Side-chain substitutions in a minibinder against ModE

The target was a bacterial protein related to the molybdenum transport protein ModE, possibly a single domain of it.

Target sequence: MKLDNADSLSIKTKIWIENDQNDLHFGKGKTEILERIEVDGSIARAAENMGMNYKKAWTHIKTLQQNVSDELVISQKGRGSGGGTTLTPKAKELIRNYRLLQAEVEEFANKRFAELFLQK

Starting binder sequence: SEALEAARRAFVDPNDPIAIDYMIALYDAYKAGESEEILLAIFIKLMDRIGPDDIDYKSAEEKLADHREHLRFFVEDVLQ

Co-folded model of the target and the binder:
Amino acid sequence: MKLDNADSLSIKTKIWIENDQNDLHFGKGKTEILERIEVDGSIARAAENMGMNYKKAWTHIKTLQQNVSDELVISQKGRGSGGGTTLTPKAKELIRNYRLLQAEVEEFANKRFAELFLQK
Amino acid sequence: SEALEAARRAFVDPNDPIAIDYMIALYDAYKAGESEEILLAIFIKLMDRIGPDDIDYKSAEEKLADHREHLRFFVEDVLQ
């Protein structure tokens, strides 16, 4: 049986990586924190833009660093507007891989949704 | 009011006067050129005030090392 109003229907997906200890949850949220740090140059500004306090943002980054056994952020000293936070190459790779995986999952889900529910 | 702007950048609850007082003390100590140990002591109180510690540290030494690293980023991101 096909669903009615095929043009108004869409499938949504949500993916994350977790471990057995419940101390890692790496999904859209932590990826967005890292992406905002790259753009804004500051953990504080990234946290503000996501509506969380600085300590919570720090905890998310630290937990992720511990689970990948590598640094993800670098603090740069500066005068005036020269200081701040940047991403390591590992962090940039992690973001890229997550977004690629998300896009591939989304593409597969859209195809199967059409086949199973829309007979395409 | 620079101290209050730093509190805003750190997203400290403006309705928590204890957290605000710690933030002001930290900002003022930083601008006065106080030692890292003085800054760290105030910073730890601020962090304990604004949220629970979700990290399971293996030792007091690991926790202190994390707070020192955290403070280094905080100085560059918030206090400057």
């Amino acid at each position: 049986m096909k669903l009615d109003n095929a043009d108004s229907l869409s499938i949504k997906t949500k993916i994350w990586i977790e471990n057995d200890q419940n101390d890692l949850h790496f999904g859209k949220g932590k990826t967005e924190i890292l992406e905002r740090i790259e753009v804004d140059g500051s953990i504080a500004r990234a946290a503000e833009n996501m509506g969380m306090n600085y300590k919570k943002a720090w905890t998310h980054i630290k937990t992720l660093q511990q689970n990948v056994s590598d640094e993800l952020v670098i603090s740069q000293k500066g005068r005036g507007s020269g200081g701040g936070t940047t991403l390591t190459p590992k962090a940039k790779e992690l973001i890229r891989n997550y977004r690629l995986l998300q896009a591939e999952v989304e593409e597969f889900a859209n195809k199967r949704f059409a086949e199973l529910f829309l007979q395409k | 009011s620079e101290a209050l702007e730093a509190a805003r950048r750190a997203f400290v609850d403006p309705n928590d006067p204890i957290a605000i007082d710690y933030m002001i003390a930290l900002y003022d100590a930083y601008k006065a050129g106080e030692s890292e140990e003085i800054l760290l002591a105030i910073f730890i109180k601020l962090m304990d005030r604004i949220g629970p510690d979700d990290i399971d540290y293996k030792s007091a030494e690991e926790k202190l090392a994390d707070h020192r690293e955290h403070l280094r980023f905080f100085v560059e991101d918030v206090l400057q």

All structures and binding effects described here were computed, and none was tested by experiment.

The first round made the binder substitution p.Glu76Asn in helix 4, where the glutamate had rested against target Lys77. The change was predicted to be helpful, and this variant became the parent sequence. Asparagine kept that contact, touched target Gln76 and hydrogen bonded to target Ser75. The shorter, neutral amide probably suited this strand well enough to offset losses elsewhere, including backbone hydrogen bonds with target Tyr54.

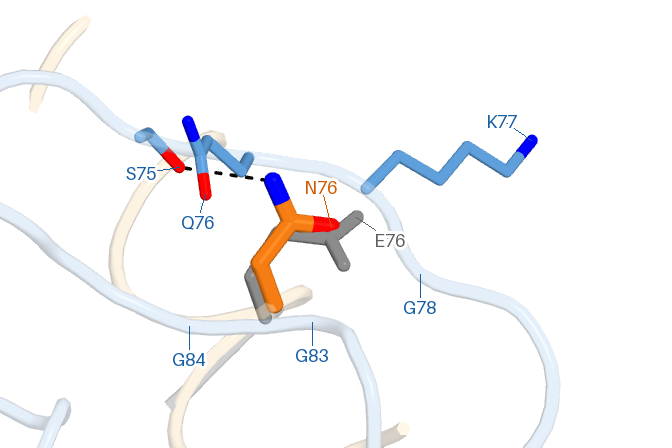
The p.Glu76Asn site, with the old side chain in gray, the new one in orange and target residues including Ser75, Gln76 and Lys77 in blue. Dashes in these pictures mark polar contacts in a single prediction; the description keeps to bonds found in a majority of the models.

Round two combined p.Asp54Asn/p.His70Tyr/p.Asp77Lys. The binder's loop residue Asp54 had touched target Thr59, while in its helix 4, His70 had packed and hydrogen bonded with target Tyr54 and Trp58, and Asp77 had hydrogen bonded to target Thr85 and the Ile43 backbone. Predicted binding was far weaker, and the binder could not be placed reliably. Lysine cannot accept hydrogen bonds as aspartate does, and tyrosine may have been too large, but the effects could not be separated.

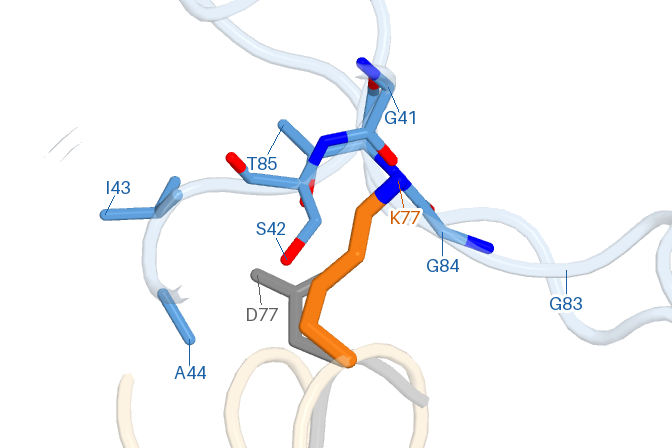
The p.Asp77Lys substitution, overlaid on the parent pose near target Ser42, Ile43 and Thr85.

Round three tried p.Met47Asp in helix 3. Methionine had lain against target Lys55 and hydrogen bonded to it through the backbone. The result was computed to be strongly unfavorable. Aspartate kept both interactions and added a salt bridge to the lysine, so the contacts alone did not explain it. Perhaps the charge pair could not repay the cost of stripping water from a carboxylate and losing a long nonpolar side chain.

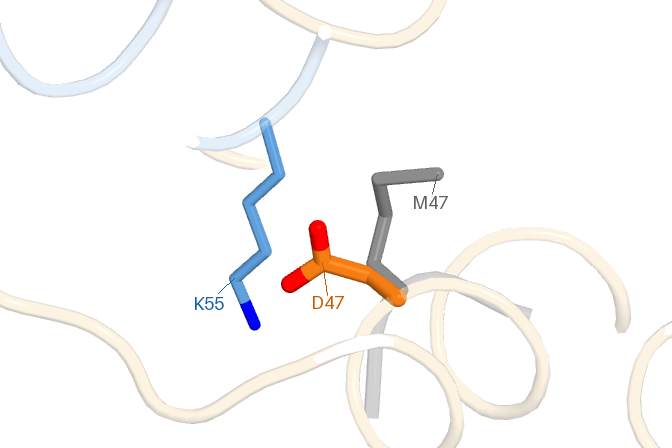
The p.Met47Asp substitution beside target Lys55.

In round four came p.Phe73Ser. This ring on helix 4 had nestled among target Ile43, Trp58, Val73, Ile74, Ser75 and Thr85. The substitution was predicted to be very harmful, and no dependable complex emerged. A small, polar serine presumably left this largely hydrophobic pocket unfilled.

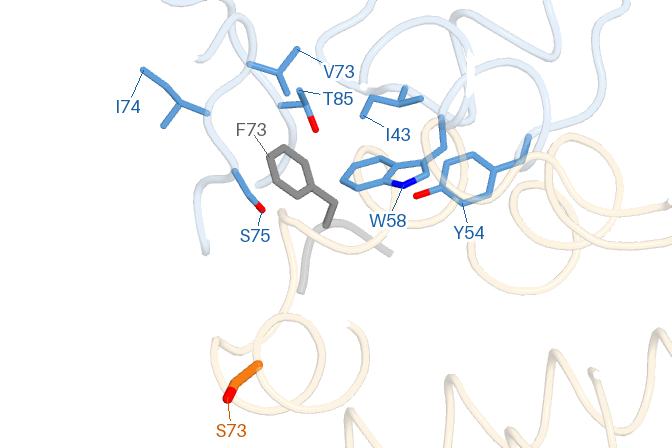
The p.Phe73Ser substitution, overlaid on the parent pose among target Ile43, Trp58, Val73 and Thr85.

Round five brought together p.Arg9Glu/p.Asp54Ser/p.Asp77Asn. Binder Arg9, in helix 1, had only grazed target Ala44, binder Asp54 had met target Thr59, and binder Asp77 had engaged target Ser42, Ile43 and Thr85. Predicted binding was much weaker, with the bound arrangement left uncertain. A carboxylate suits the exposed backbone amides at the start of a helix, where target Ile43 sat, so neutralizing it may have mattered, although either companion substitution could have contributed.

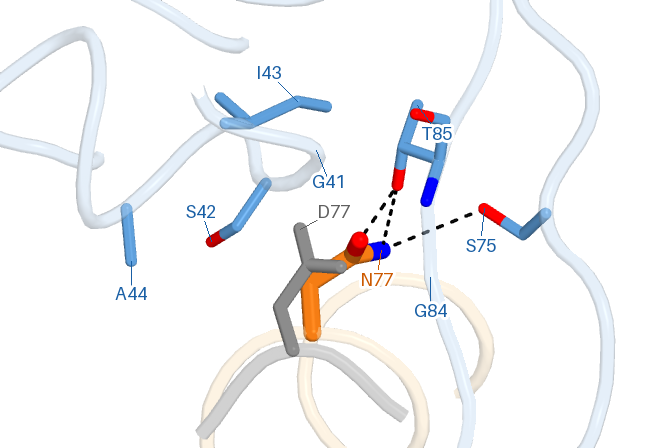
The p.Asp77Asn substitution with target Ser42, Ile43, Ala44 and Thr85.

Round six tested p.Met47Glu, again replacing the methionine that lay along target Lys55. It was computed to be unfavorable, though less so than aspartate. Glutamate also kept the contacts and added a salt bridge, while binder Asp66 gained packing with target Lys62 and binder Asp54 left target Thr59. Its extra methylene may have mimicked methionine a little better, but a neighboring lysine was not enough to make either acid a good fit.

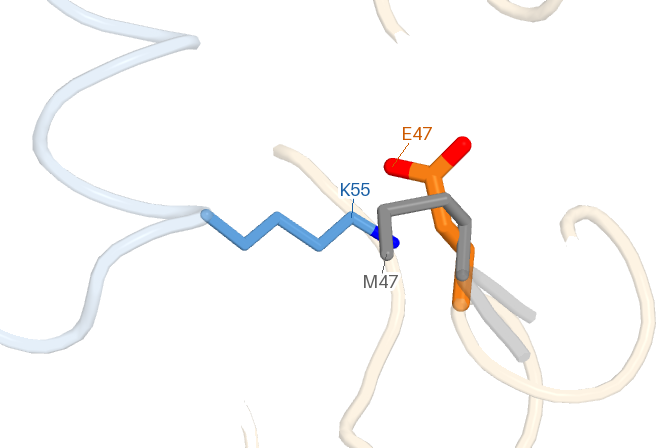
The p.Met47Glu substitution next to target Lys55.

The seventh round introduced p.Pro52Trp/p.Phe74Trp/p.Asp77Ala. The loop proline had brushed target Lys55, the helix 4 phenylalanine had leaned on target Tyr54, and the aspartate had bonded to target Ile43 and Thr85. Together they were predicted to be very harmful, and modeling gave no trustworthy placement. Alanine lacks the aspartate's hydrogen bond acceptors, and the tryptophans may have crowded the interface; any of these could have been responsible.

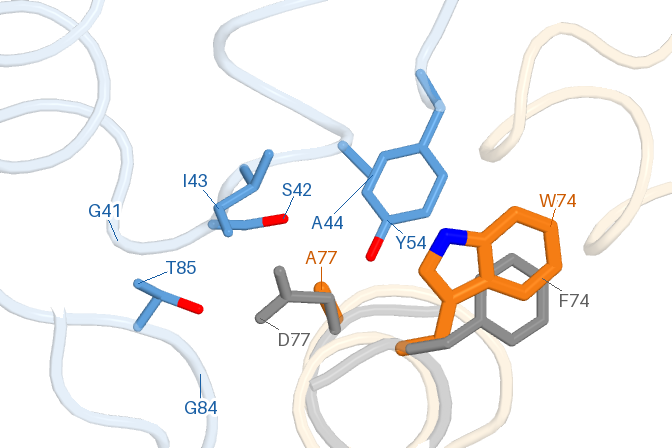
The p.Phe74Trp/p.Asp77Ala substitutions, overlaid on the parent pose near target Ile43, Tyr54 and Thr85.

Round eight made p.Phe11Gly in the loop after helix 1, where the parent's ring had only glancing contact with target Asn53. Predicted binding was stronger, and the substitution joined Asn76 in the parent sequence. Glycine hardly touched the target either, but binder Ala10 regained a backbone hydrogen bond with target Tyr54, and binder Ile50 formed one with target Asn53. Binder Asp66 also met target Trp58, while binder Asp54 parted from target Thr59. Removing a bulky, little-used ring plausibly let its neighbors settle closer.

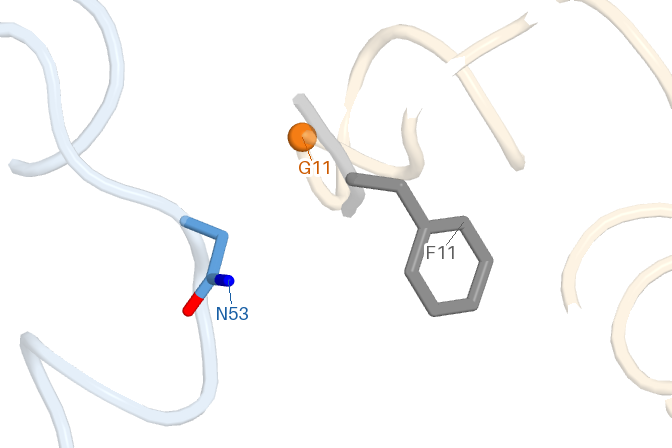
The p.Phe11Gly substitution near target Asn53.

Round nine examined p.Ile50Met in helix 3. Isoleucine had contacted target Lys55, with its backbone bonded to target Asn53. The change was predicted to be harmless but no improvement, and it was not kept. Methionine preserved both interactions and added packing against the asparagine, suggesting that either nonpolar side chain could serve here.

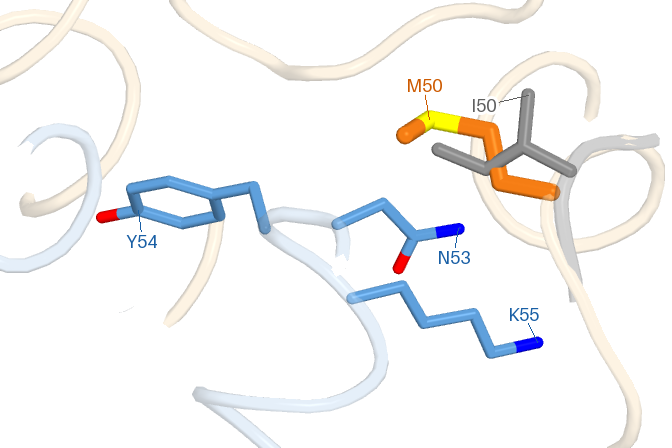
The p.Ile50Met substitution with target Asn53, Tyr54 and Lys55.

Round ten combined p.Ala10Leu/p.Asp66Leu/p.Arg72Glu. The helix 1 alanine had shared a backbone hydrogen bond with target Tyr54. On helix 4, the aspartate had hydrogen bonded to target Trp58 and formed a salt bridge with target Lys62, and the arginine had skimmed target Ser75. The set was computed to be favorable, and all three entered the parent sequence.

Binder Leu10 now packed against target Tyr54 in place of the backbone bond, binder Glu72 rested on target Ser75, and binder Leu66 made only faint contacts. Target Tyr54 also gained packing from binder Met47 and a hydrogen bond from binder His70, while losing hydrogen bonds from binder Phe73 and Asp77. Better nonpolar coverage of the tyrosine may have outweighed the polar losses, but no single substitution could be credited.

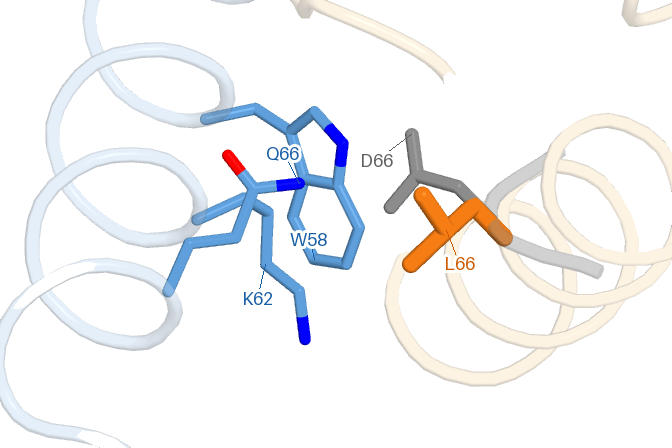
The p.Asp66Leu substitution with target Trp58, Lys62 and Gln66.

In round eleven, p.Gly51Tyr altered the loop after helix 3, where the glycine backbone had hydrogen bonded to target Lys55. Predicted binding was far weaker. Tyrosine kept that bond and touched target Asn53, Lys55 and Lys56, but binder Met47 and Ile50 lost their backbone hydrogen bonds to the target. The loop probably relied on glycine's small size or backbone freedom.

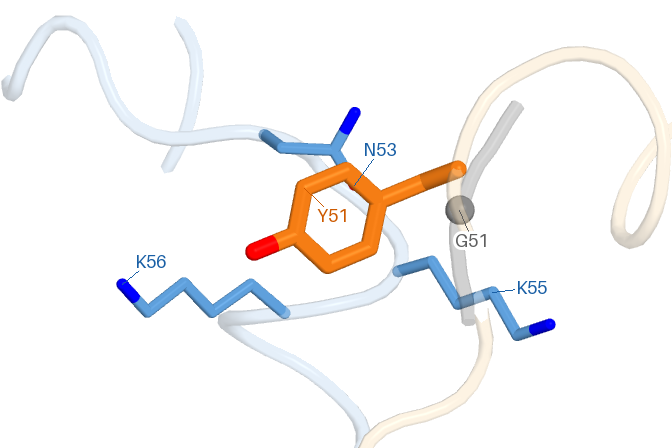
The p.Gly51Tyr substitution beside target Asn53, Lys55 and Lys56.

Round twelve tried p.Asp48Glu/p.Phe73Tyr/p.Asn76Asp. The helix 3 aspartate had scarcely reached target Lys55, the phenylalanine had filled the pocket beside target Trp58, and the asparagine had bonded to target Ser75 and, backbone to backbone, Gly84. The combination was computed to be highly unfavorable, with no reliable docking. A buried hydroxyl or a renewed negative charge at binder position 76 could explain this, though neither was isolated here.

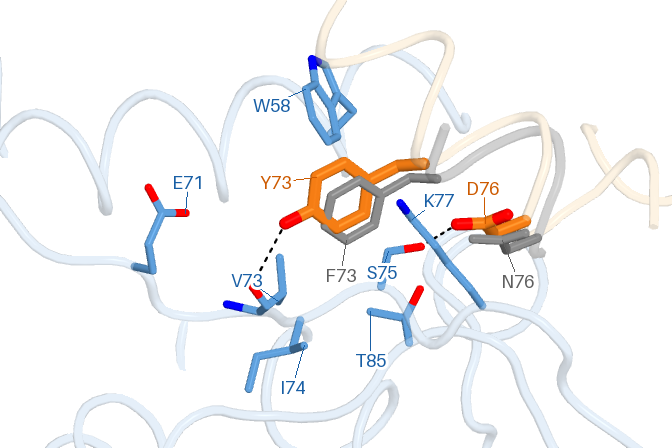
The p.Phe73Tyr/p.Asn76Asp substitutions with target Trp58, Val73, Ser75 and Lys77.

Round thirteen made p.Phe73Asp, replacing the ring held among target Ile43, Trp58, Val73 and their neighbors. This was predicted to be very harmful. Aspartate hydrogen bonded to target Trp58 and Ser75 and formed a salt bridge with target Lys62, yet most of the ring's packing disappeared. As with serine, the likely cost was the loss of buried hydrophobic surface.

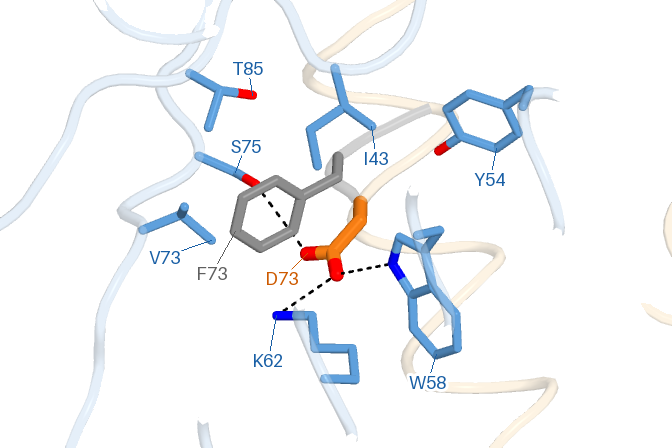
The p.Phe73Asp substitution among target Ile43, Trp58, Lys62 and Ser75.

Round fourteen placed p.Gln80Trp at the binder's C terminus, where glutamine had touched target Lys77 and hydrogen bonded to the backbone of target Gly78. Predicted binding was weaker. Tryptophan lay against target Gly80 and Ser81 instead, and these small residues probably offered too little nonpolar surface to compensate for the missing bond.

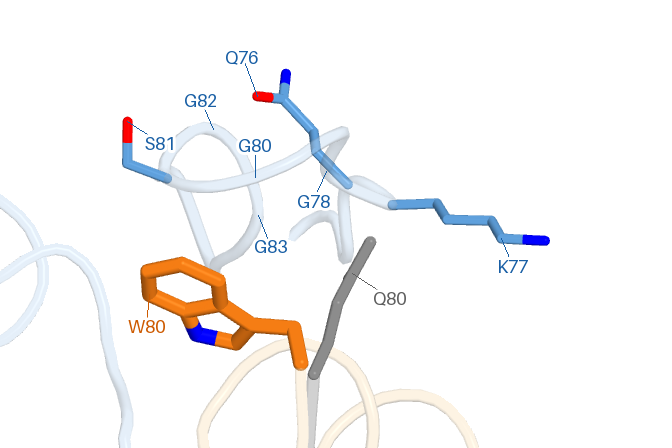
The p.Gln80Trp substitution near target Lys77, Gly78, Gly80 and Ser81.

Round fifteen tested p.Gly51Ile at the loop glycine whose backbone had bonded to target Lys55. It was computed to be strongly unfavorable. Isoleucine retained the bond and packed against target Asn53 and Lys55, and binder Arg9 gained a salt bridge with target Glu48. However, binder Met47, Ile50 and Ile55 lost interactions with target Tyr54, Asn53 and Lys62, respectively. Like tyrosine, isoleucine seemed to make its contacts at its neighbors' expense.

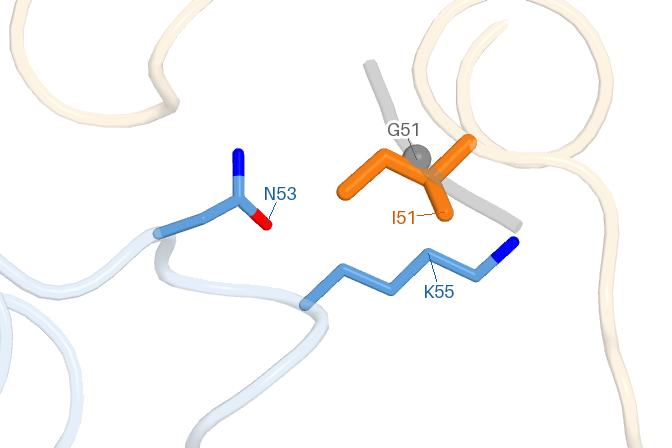
The p.Gly51Ile substitution beside target Asn53 and Lys55.

Round sixteen combined p.Asp48Glu/p.Gly51Tyr/p.His70Met. The aspartate had grazed target Lys55, the glycine had bonded to it, and the histidine had packed and hydrogen bonded with target Tyr54 and Trp58. Predicted binding was much weaker. The glutamate made no lasting contact, the tyrosine lay on target Asn53 and Lys55, and the methionine touched both target rings but lacked the bond to Trp58. Binder Met47 again lost its backbone bond. Since p.Gly51Tyr had been very harmful alone, the other two substitutions could not be judged.

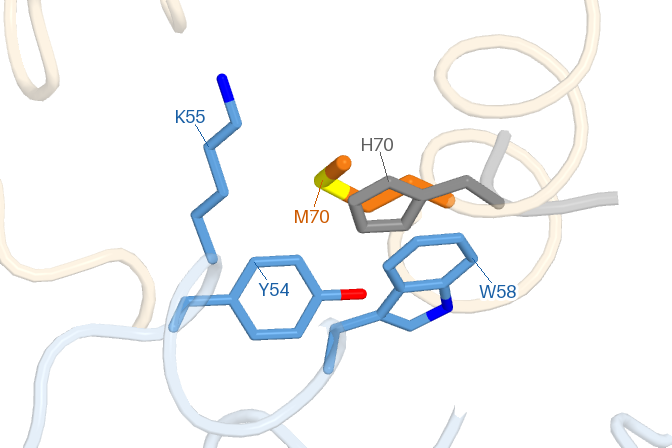
The p.His70Met substitution with target Tyr54, Lys55 and Trp58.

The best design overall came from round ten and carried p.Ala10Leu/p.Phe11Gly/p.Asp66Leu/p.Arg72Glu/p.Glu76Asn. Its predicted binding was far stronger than that of the starting design, and its interface was modeled with confidence.

Final binder sequence: SEALEAARRLGVDPNDPIAIDYMIALYDAYKAGESEEILLAIFIKLMDRIGPDDIDYKSAEEKLALHREHLEFFVNDVLQ

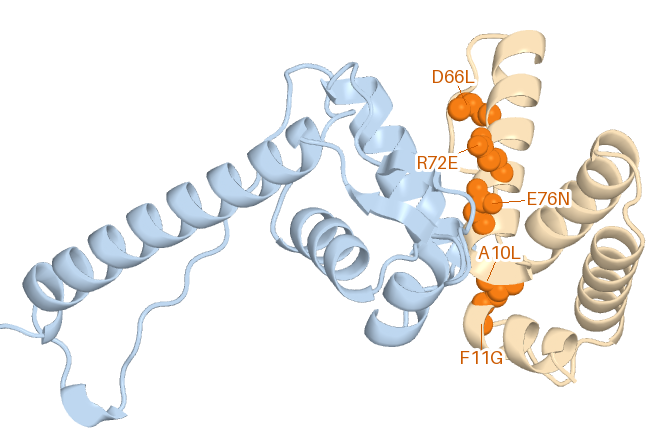
The whole final complex, with the target in pale blue, the binder in pale orange and side chains that differ from the start as orange spheres.

Taken together, the predictions favored a binder anchored by helix 4, with Phe73 filling the pocket around target Ile43, Trp58 and Val73, and a neutral Asn76 bonding to target Ser75. They also supported keeping binder His70 against target Tyr54 and Trp58, and binder Asp77 against target Ile43 and Thr85, although those two were only changed in combinations. Around target Asn53 to Lys55, they favored nonpolar side chains at binder positions 47, 50 and possibly 10, with glycine at 11 and 51. They argued against acids at binder position 47, small polar residues at 73, bulk at 51 and tryptophan in place of Gln80, even where these made new contacts.